Interviewer: The starting design is an 81-residue minibinder against the S1-like domain of the probable RNA-binding protein EIF1AD from Caenorhabditis elegans.

Target: TKKRYITNKVGSEFYELVDEDIIAQVRQSRGNNLHEVLDQNGDSYVVSMPTKFRKSVWLRRDQFVVVRPITEGDKVKGEIEYILD

Starting binder: NAKFKFENDTFILNIWLTLEDNRIIGAAMVIEFKDKNGRTRRLVKSPKGLIKPDKKYSEEDVIELAEEILENAEKVVKEFQ

In silico complex, binder last:
Amino acid sequence: TKKRYITNKVGSEFYELVDEDIIAQVRQSRGNNLHEVLDQNGDSYVVSMPTKFRKSVWLRRDQFVVVRPITEGDKVKGEIEYILD
Amino acid sequence: NAKFKFENDTFILNIWLTLEDNRIIGAAMVIEFKDKNGRTRRLVKSPKGLIKPDKKYSEEDVIELAEEILENAEKVVKEFQ
Repeated sequence: TKKRYITNKVGSEFYELVDEDIIAQVRQSRGNNLHEVLDQNGDSYVVSMPTKFRKSVWLRRDQFVVVRPITEGDKVKGEIEYILD
Repeated sequence: NAKFKFENDTFILNIWLTLEDNRIIGAAMVIEFKDKNGRTRRLVKSPKGLIKPDKKYSEEDVIELAEEILENAEKVVKEFQ
């Protein structure tokens, strides 16, 4: 059975990106589970932190995240899907 | 910040490192390859296990780290082939 998390010889797990996923770095908190990020294309925007991460994860400045864009989002342009660390 | 791209016939590896005071404070790697069925796969992880968080990295240290990350990526790709 194939798991979403793939363990190699060093016990590491991988996240598999879907086509629309973007790699970005956290720049600053905007409150209310919102964070400004800078993506690897040089674009900055606000993304949401889903509640599933709330109690178990702290986001630091310059930490990398995977963002799933919200195609028709107004102020919030995406949602965090995975936190690298 | 340091960015590395390694590309061969088998895969493309992108590495991003963010440094502050010569310490690595953020890292990501993305491996893109075609699996045995010809489907493009893109895997991401932190290479945290290879990084010493309190070490001050010189330019040569960063290059050496990128090469270690590359060796890790080669092993990962073989597992999908």

How does it sit?

Designer: Its fourth strand pairs with the target, binder Arg42 and Val44 making backbone hydrogen bonds to target Leu17 and Tyr15. Binder Trp16, Ala28 and Val30 cover a hydrophobic patch formed by target Leu17, Ile23 and Phe64, while binder Leu43 and Val76 meet target Phe14. All structures and outcomes here are computed, not measured.

Interviewer: Does A27Y make it bind better?

Designer: No, predicted binding is probably worse. In strand three, alanine grazes target Phe64 and Leu84. Tyrosine hydrogen-bonds to the backbone of target Asp85, but binder Ser46 and Lys48 lose their contacts nearby, which may outweigh that gain. The starting design remains the current lead.

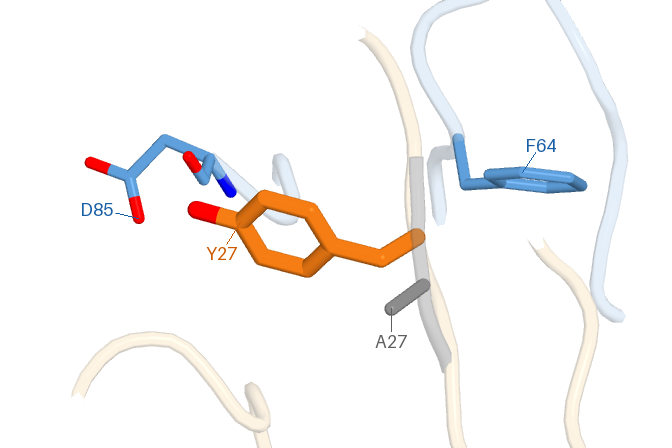
A27Y near target Phe64 and Asp85, with the old side chain gray, the new one orange and target residues blue. Each close-up shows one of several predicted models, with close polar atoms joined by dashes; the text counts only contacts that most of the models share.

Interviewer: Do G26M, I31V and R42L together favour binding?

Designer: They strongly disfavour it in the prediction. Methionine presses against target Asp62, Gln63 and Phe64, valine loses a faint touch on target Phe14, and leucine keeps the strand pairing but lacks arginine's hydrogen bonds to the target backbone at Val18 and Asp19. This round cannot apportion the blame.

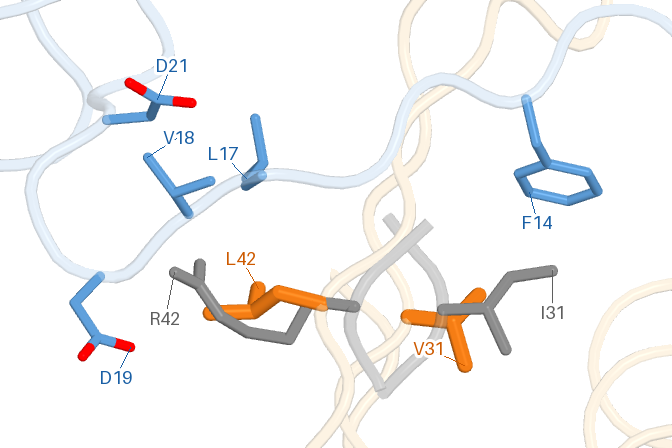
R42L and I31V, with target Phe14, Leu17, Val18 and Asp19.

Interviewer: Is the binder improved by T18Q, A27F and S46R?

Designer: It appears not; modelled binding hardly changes. Glutamine preserves the hydrogen bond to target Gln25, and phenylalanine only skims the surface. Arginine forms a salt bridge with target Asp85 as binder Lys48 lets go of it, perhaps an even trade.

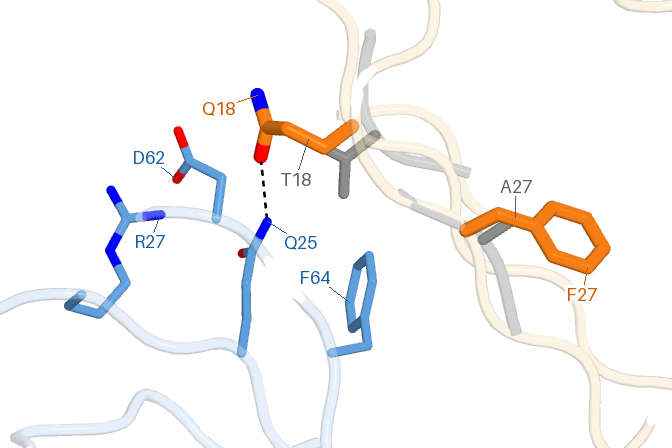
T18Q and A27F, with target Gln25, Asp62 and Phe64.

Interviewer: What would you expect A28W to do to binding?

Designer: Probably nothing, by the prediction. Tryptophan reaches beyond target Phe64 to Ile23 and Gln40, but binder Val30 loses target Ile23 and binder Thr18 loses its contacts. The large ring seems to gain at its neighbours' expense.

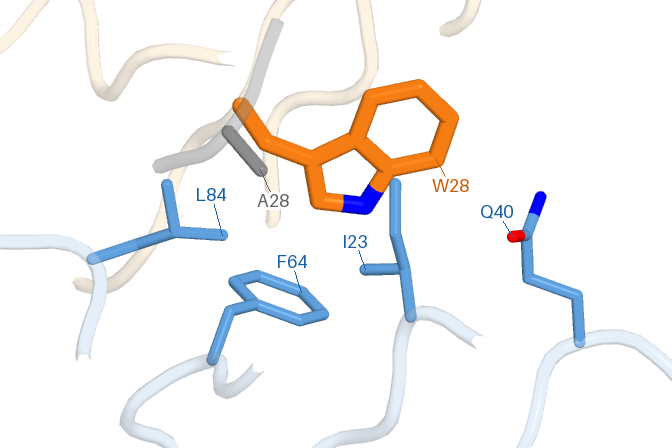
A28W, with target Ile23, Gln40 and Phe64.

Interviewer: Do W16F, R42K and S46N make it bind better?

Designer: No, computed binding stays about the same. Phenylalanine keeps target Phe64 but lacks tryptophan's hydrogen-bond donor for target Gln40. Lysine retains only the contacts with target Leu17, and asparagine loosens from target Leu84. New bonds to the target backbone at Arg60 and Asp62 may compensate.

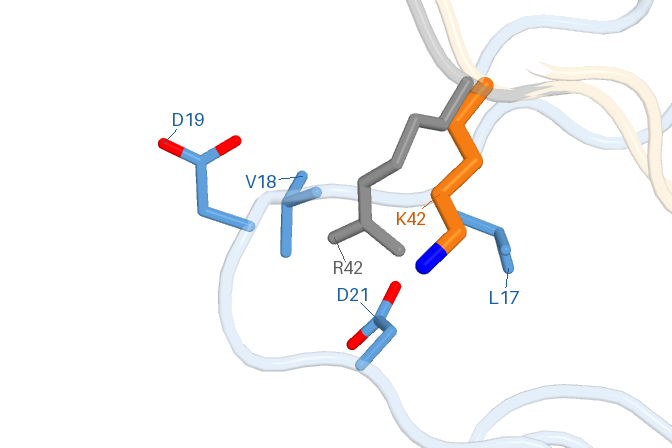
R42K, with target Leu17, Val18 and Asp19.

Interviewer: Does G49E favour or disfavour binding?

Designer: It slightly favours predicted binding, giving a new current lead. Neither residue at this loop position holds a lasting contact with the target, and binder Ser46 slips off target Leu84, so the contacts do not explain the gain.

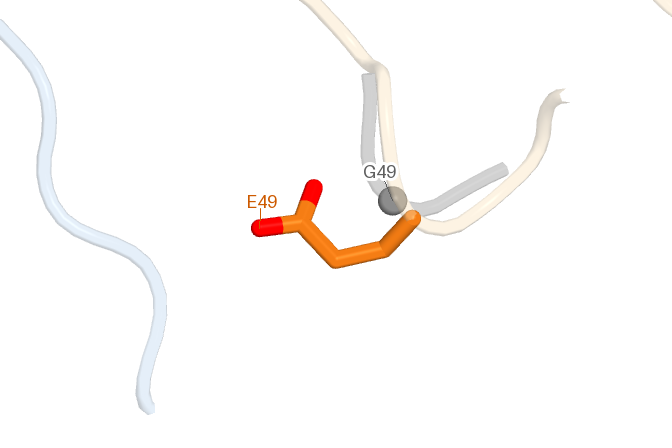
G49E, with no target residue close enough to draw.

Interviewer: Is that design improved by V44A?

Designer: It appears so: modelled binding rises slightly, and the edit stays. Alanine keeps the backbone bond to target Tyr15 and packing on Leu17 and Leu84, shedding packing on Tyr15 and Ile23. Binder Val30 now meets target Leu17 and binder Glu49 bonds to target Ser12, so the interface may settle differently.

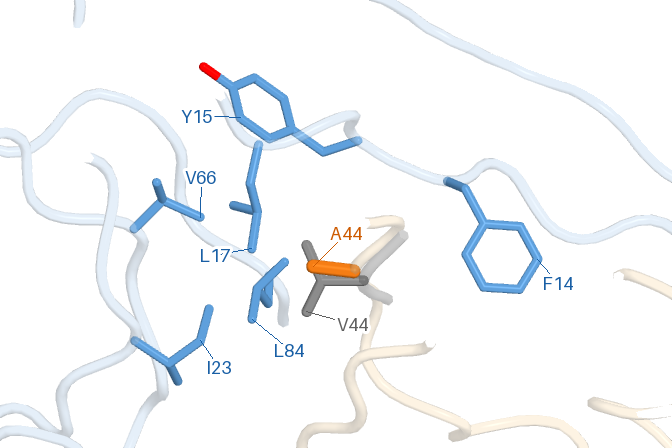
V44A, with target Tyr15, Leu17, Ile23 and Leu84.

Interviewer: What would you expect from A27I, A44I and E49L?

Designer: Weaker predicted binding, so they are dropped. Binder Ile27 scarcely reaches the target, while Ile44 adds packing on target Tyr15, Ile23 and Val66. Leucine cannot make glutamate's hydrogen bond to target Ser12, one possible cost among these combined changes.

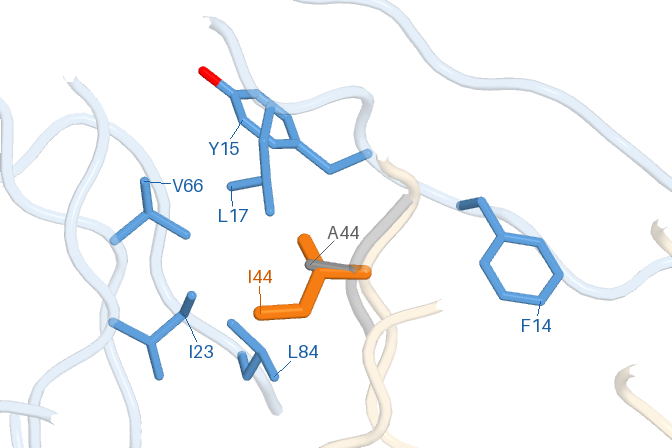
A44I, with target Tyr15, Ile23 and Val66.

Interviewer: Does A44I alone make it bind better?

Designer: No, computed binding stays about the same, and alanine remains. Isoleucine again packs more widely, but binder Trp16, Ile25 and Val30 each lose a contact. The previous round's decline therefore seems to need A27I, E49L or both, and size alone does not explain position 44.

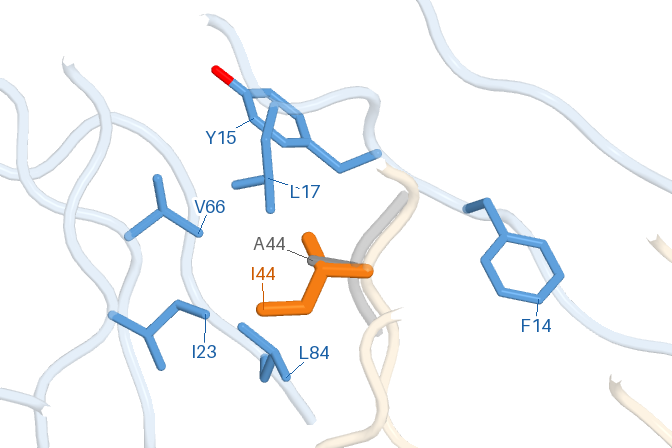
A44I, with target Leu17, Ile23, Val66 and Leu84.

Interviewer: Do K5T, G26A and V30L favour binding?

Designer: They do in the prediction, and all join the current lead. Position 5 stays off the interface. Alanine's methyl turns a glancing touch on target Phe64 into packing, and leucine meets target Leu17 and Ile23 as valine does. Modest extra hydrophobic bulk may fill this patch better, though no edit is isolated.

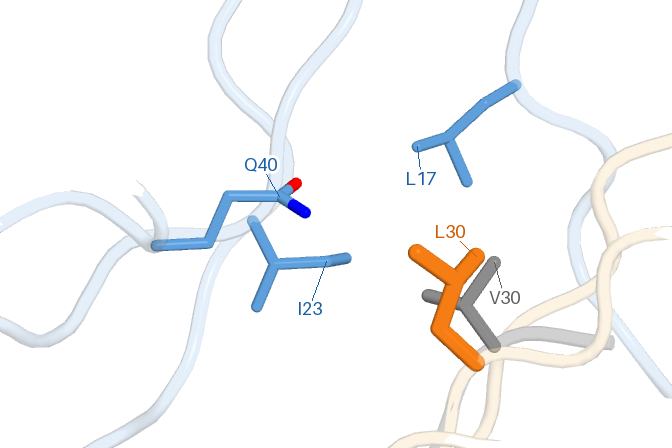
V30L, with target Leu17, Ile23 and Gln40.

Interviewer: Is the current lead improved by R42W?

Designer: It appears not; predicted binding holds level. Tryptophan gives up arginine's bonds to the target backbone at Asp19 and Asp21 but keeps pairing and packing with target Leu17. Those side-chain bonds look dispensable, which makes their loss a less convincing explanation for the large drop with G26M, I31V and R42L.

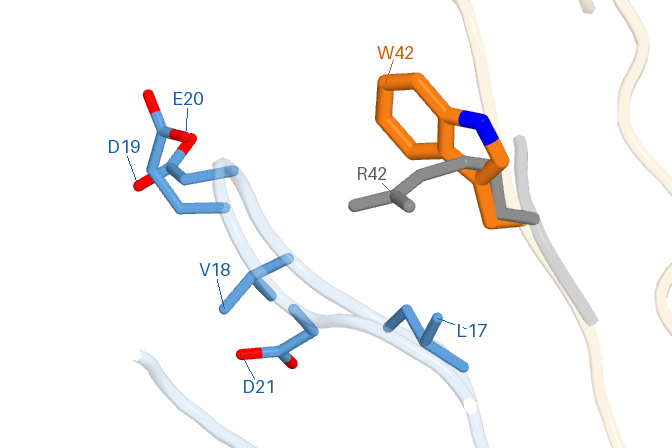
R42W, with target Leu17, Asp19 and Asp21.

Interviewer: What should A27G do, if anything?

Designer: Probably nothing to computed binding. Glycine brushes target Phe64 just as alanine does, suggesting this methyl contributes little.

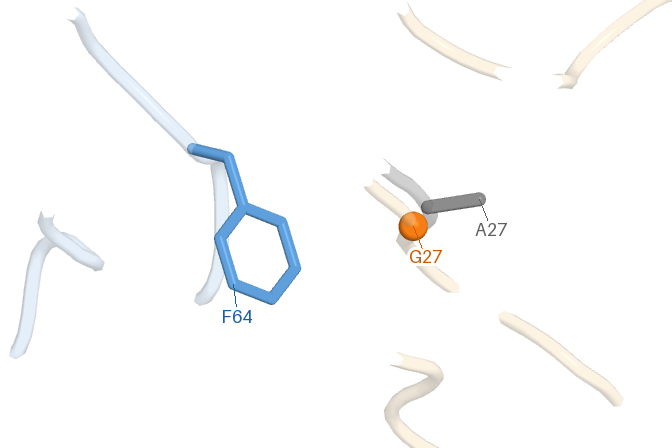
A27G, with target Phe64.

Interviewer: Do W16I, A27M and S46Q make it bind better?

Designer: No, it is predicted to bind worse. In strand two, tryptophan spans target Ile23, Gln40 and Phe64, whereas isoleucine reaches only Phe64. The other edited positions keep their contacts, so losing the broad ring is a plausible, unproven cause.

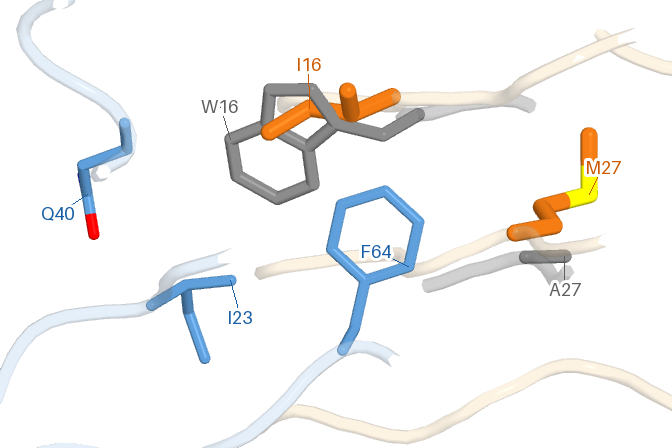
W16I and A27M, with target Ile23, Gln40 and Phe64.

Interviewer: Does L43F favour or disfavour binding?

Designer: Neither, as modelled. Phenylalanine keeps leucine's packing on target Phe14 and Glu16 and adds target Ile6. There seems to be room for a ring, but no reward.

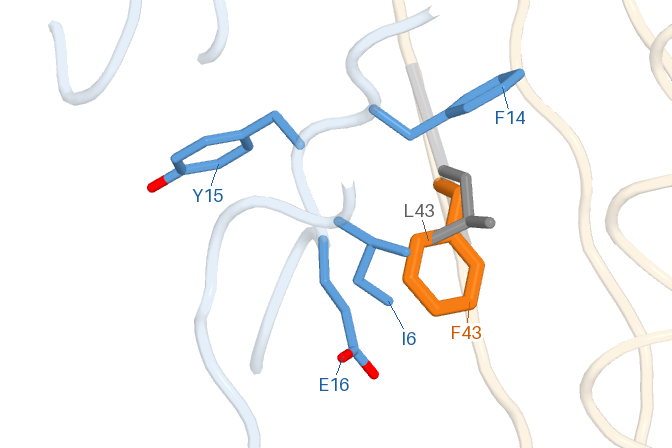
L43F, with target Ile6, Phe14 and Glu16.

Interviewer: Is the binder improved by T18Q alone?

Designer: Apparently not; expected binding is much the same. Both polar side chains hydrogen-bond to target Gln25. The longer glutamine reaches target Asp62, but binder Ile25 loses that contact.

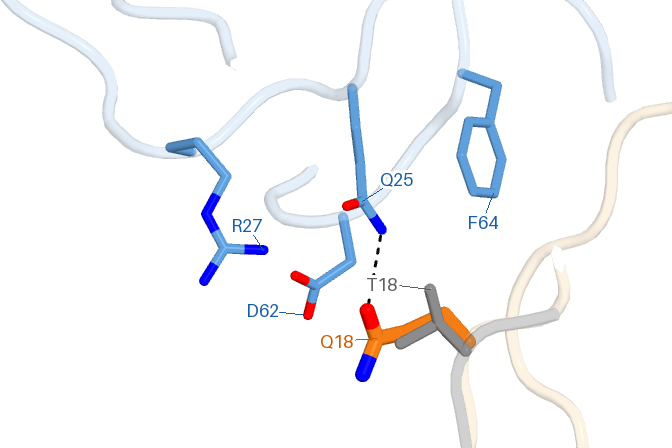
T18Q, with target Gln25 and Asp62.

Interviewer: What would you expect from T18Y, S46L and E79Y?

Designer: Probably no change in predicted binding. Binder Tyr18 moves the hydrogen bond from target Gln25 to Arg27, leucine keeps target Asp85 but loses Leu84, and the helix's new tyrosine rests against target Asn8. These exchanges may cancel.

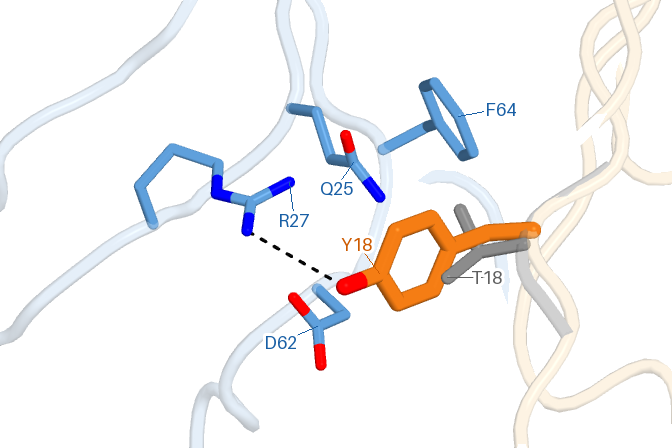
T18Y, with target Gln25, Arg27 and Asp62.

Interviewer: Does K45H make it bind better?

Designer: No, modelled binding stays about the same. Like lysine, histidine bonds to target Ser12 and lies against Phe14. Its extra bond to the backbone of target Glu13 brings no evident benefit.

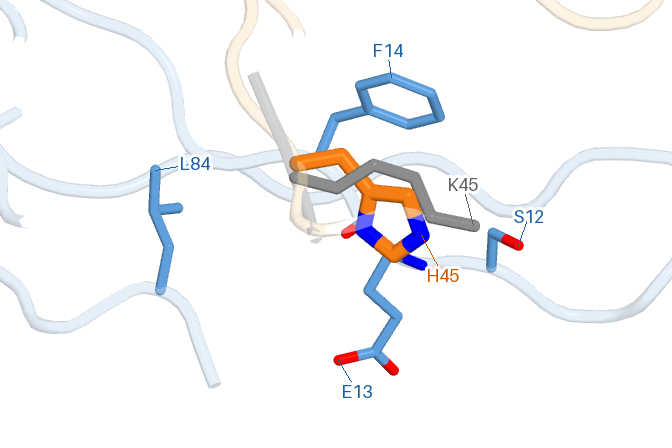
K45H, with target Ser12, Glu13 and Phe14.

Interviewer: Does K45E favour or disfavour binding?

Designer: It does neither in the prediction. Glutamate loses the bond to target Ser12 but still lies against Phe14, suggesting that neither this bond nor the positive charge is essential.

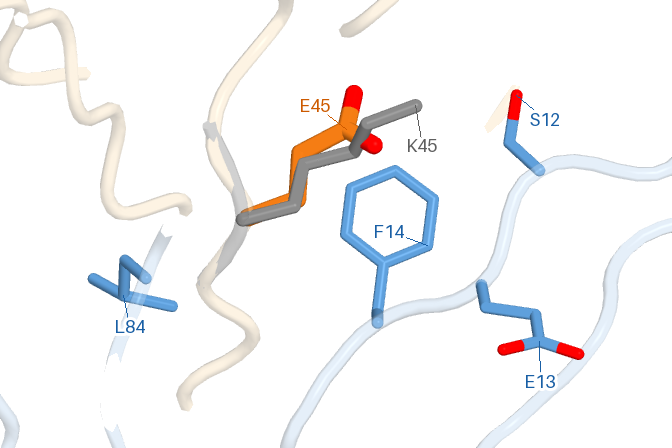
K45E, with target Ser12 and Phe14.

Interviewer: Which design comes out best overall?

Designer: The one carrying K5T, G26A, V30L, V44A and G49E. It is predicted to bind far better than the start, with a confidently modelled interface.

Its sequence: NAKFTFENDTFILNIWLTLEDNRIIAAAMLIEFKDKNGRTRRLAKSPKELIKPDKKYSEEDVIELAEEILENAEKVVKEFQ

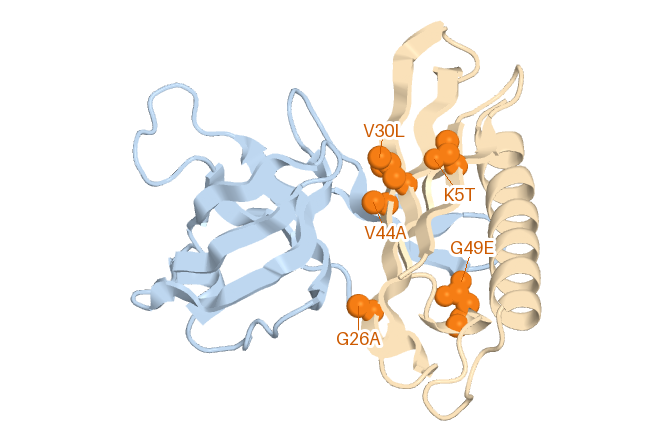
The final complex, with the target pale blue, the binder pale orange and side chains that differ from the start as orange spheres.

Interviewer: What does this target want from a binder?

Designer: The predictions favour a strand that pairs with target Tyr15 and Leu17 through binder positions 44 and 42, where several side chains serve. Alongside it, the best design has Arg41 in a salt bridge with target Glu16, and hydrophobic Met29, Ile31, Leu43 and Val76 around target Phe14.

They also favour hydrophobic cover over target Leu17, Ile23 and Phe64: an aromatic at binder position 16, alanines at 26 and 28, and leucine at 30, although the evidence for 16, 26 and 30 comes from combined edits. Glutamate at 49 and alanine in place of valine at 44 help slightly, while 18 and 45 accept varied side chains with polar groups.

They argue against tyrosine at 27, tentatively, and against the combinations containing methionine at 26, isoleucine at 16 or leucine at 49. Extra contacts from a larger side chain often bring no predicted gain, especially when its neighbours lose theirs.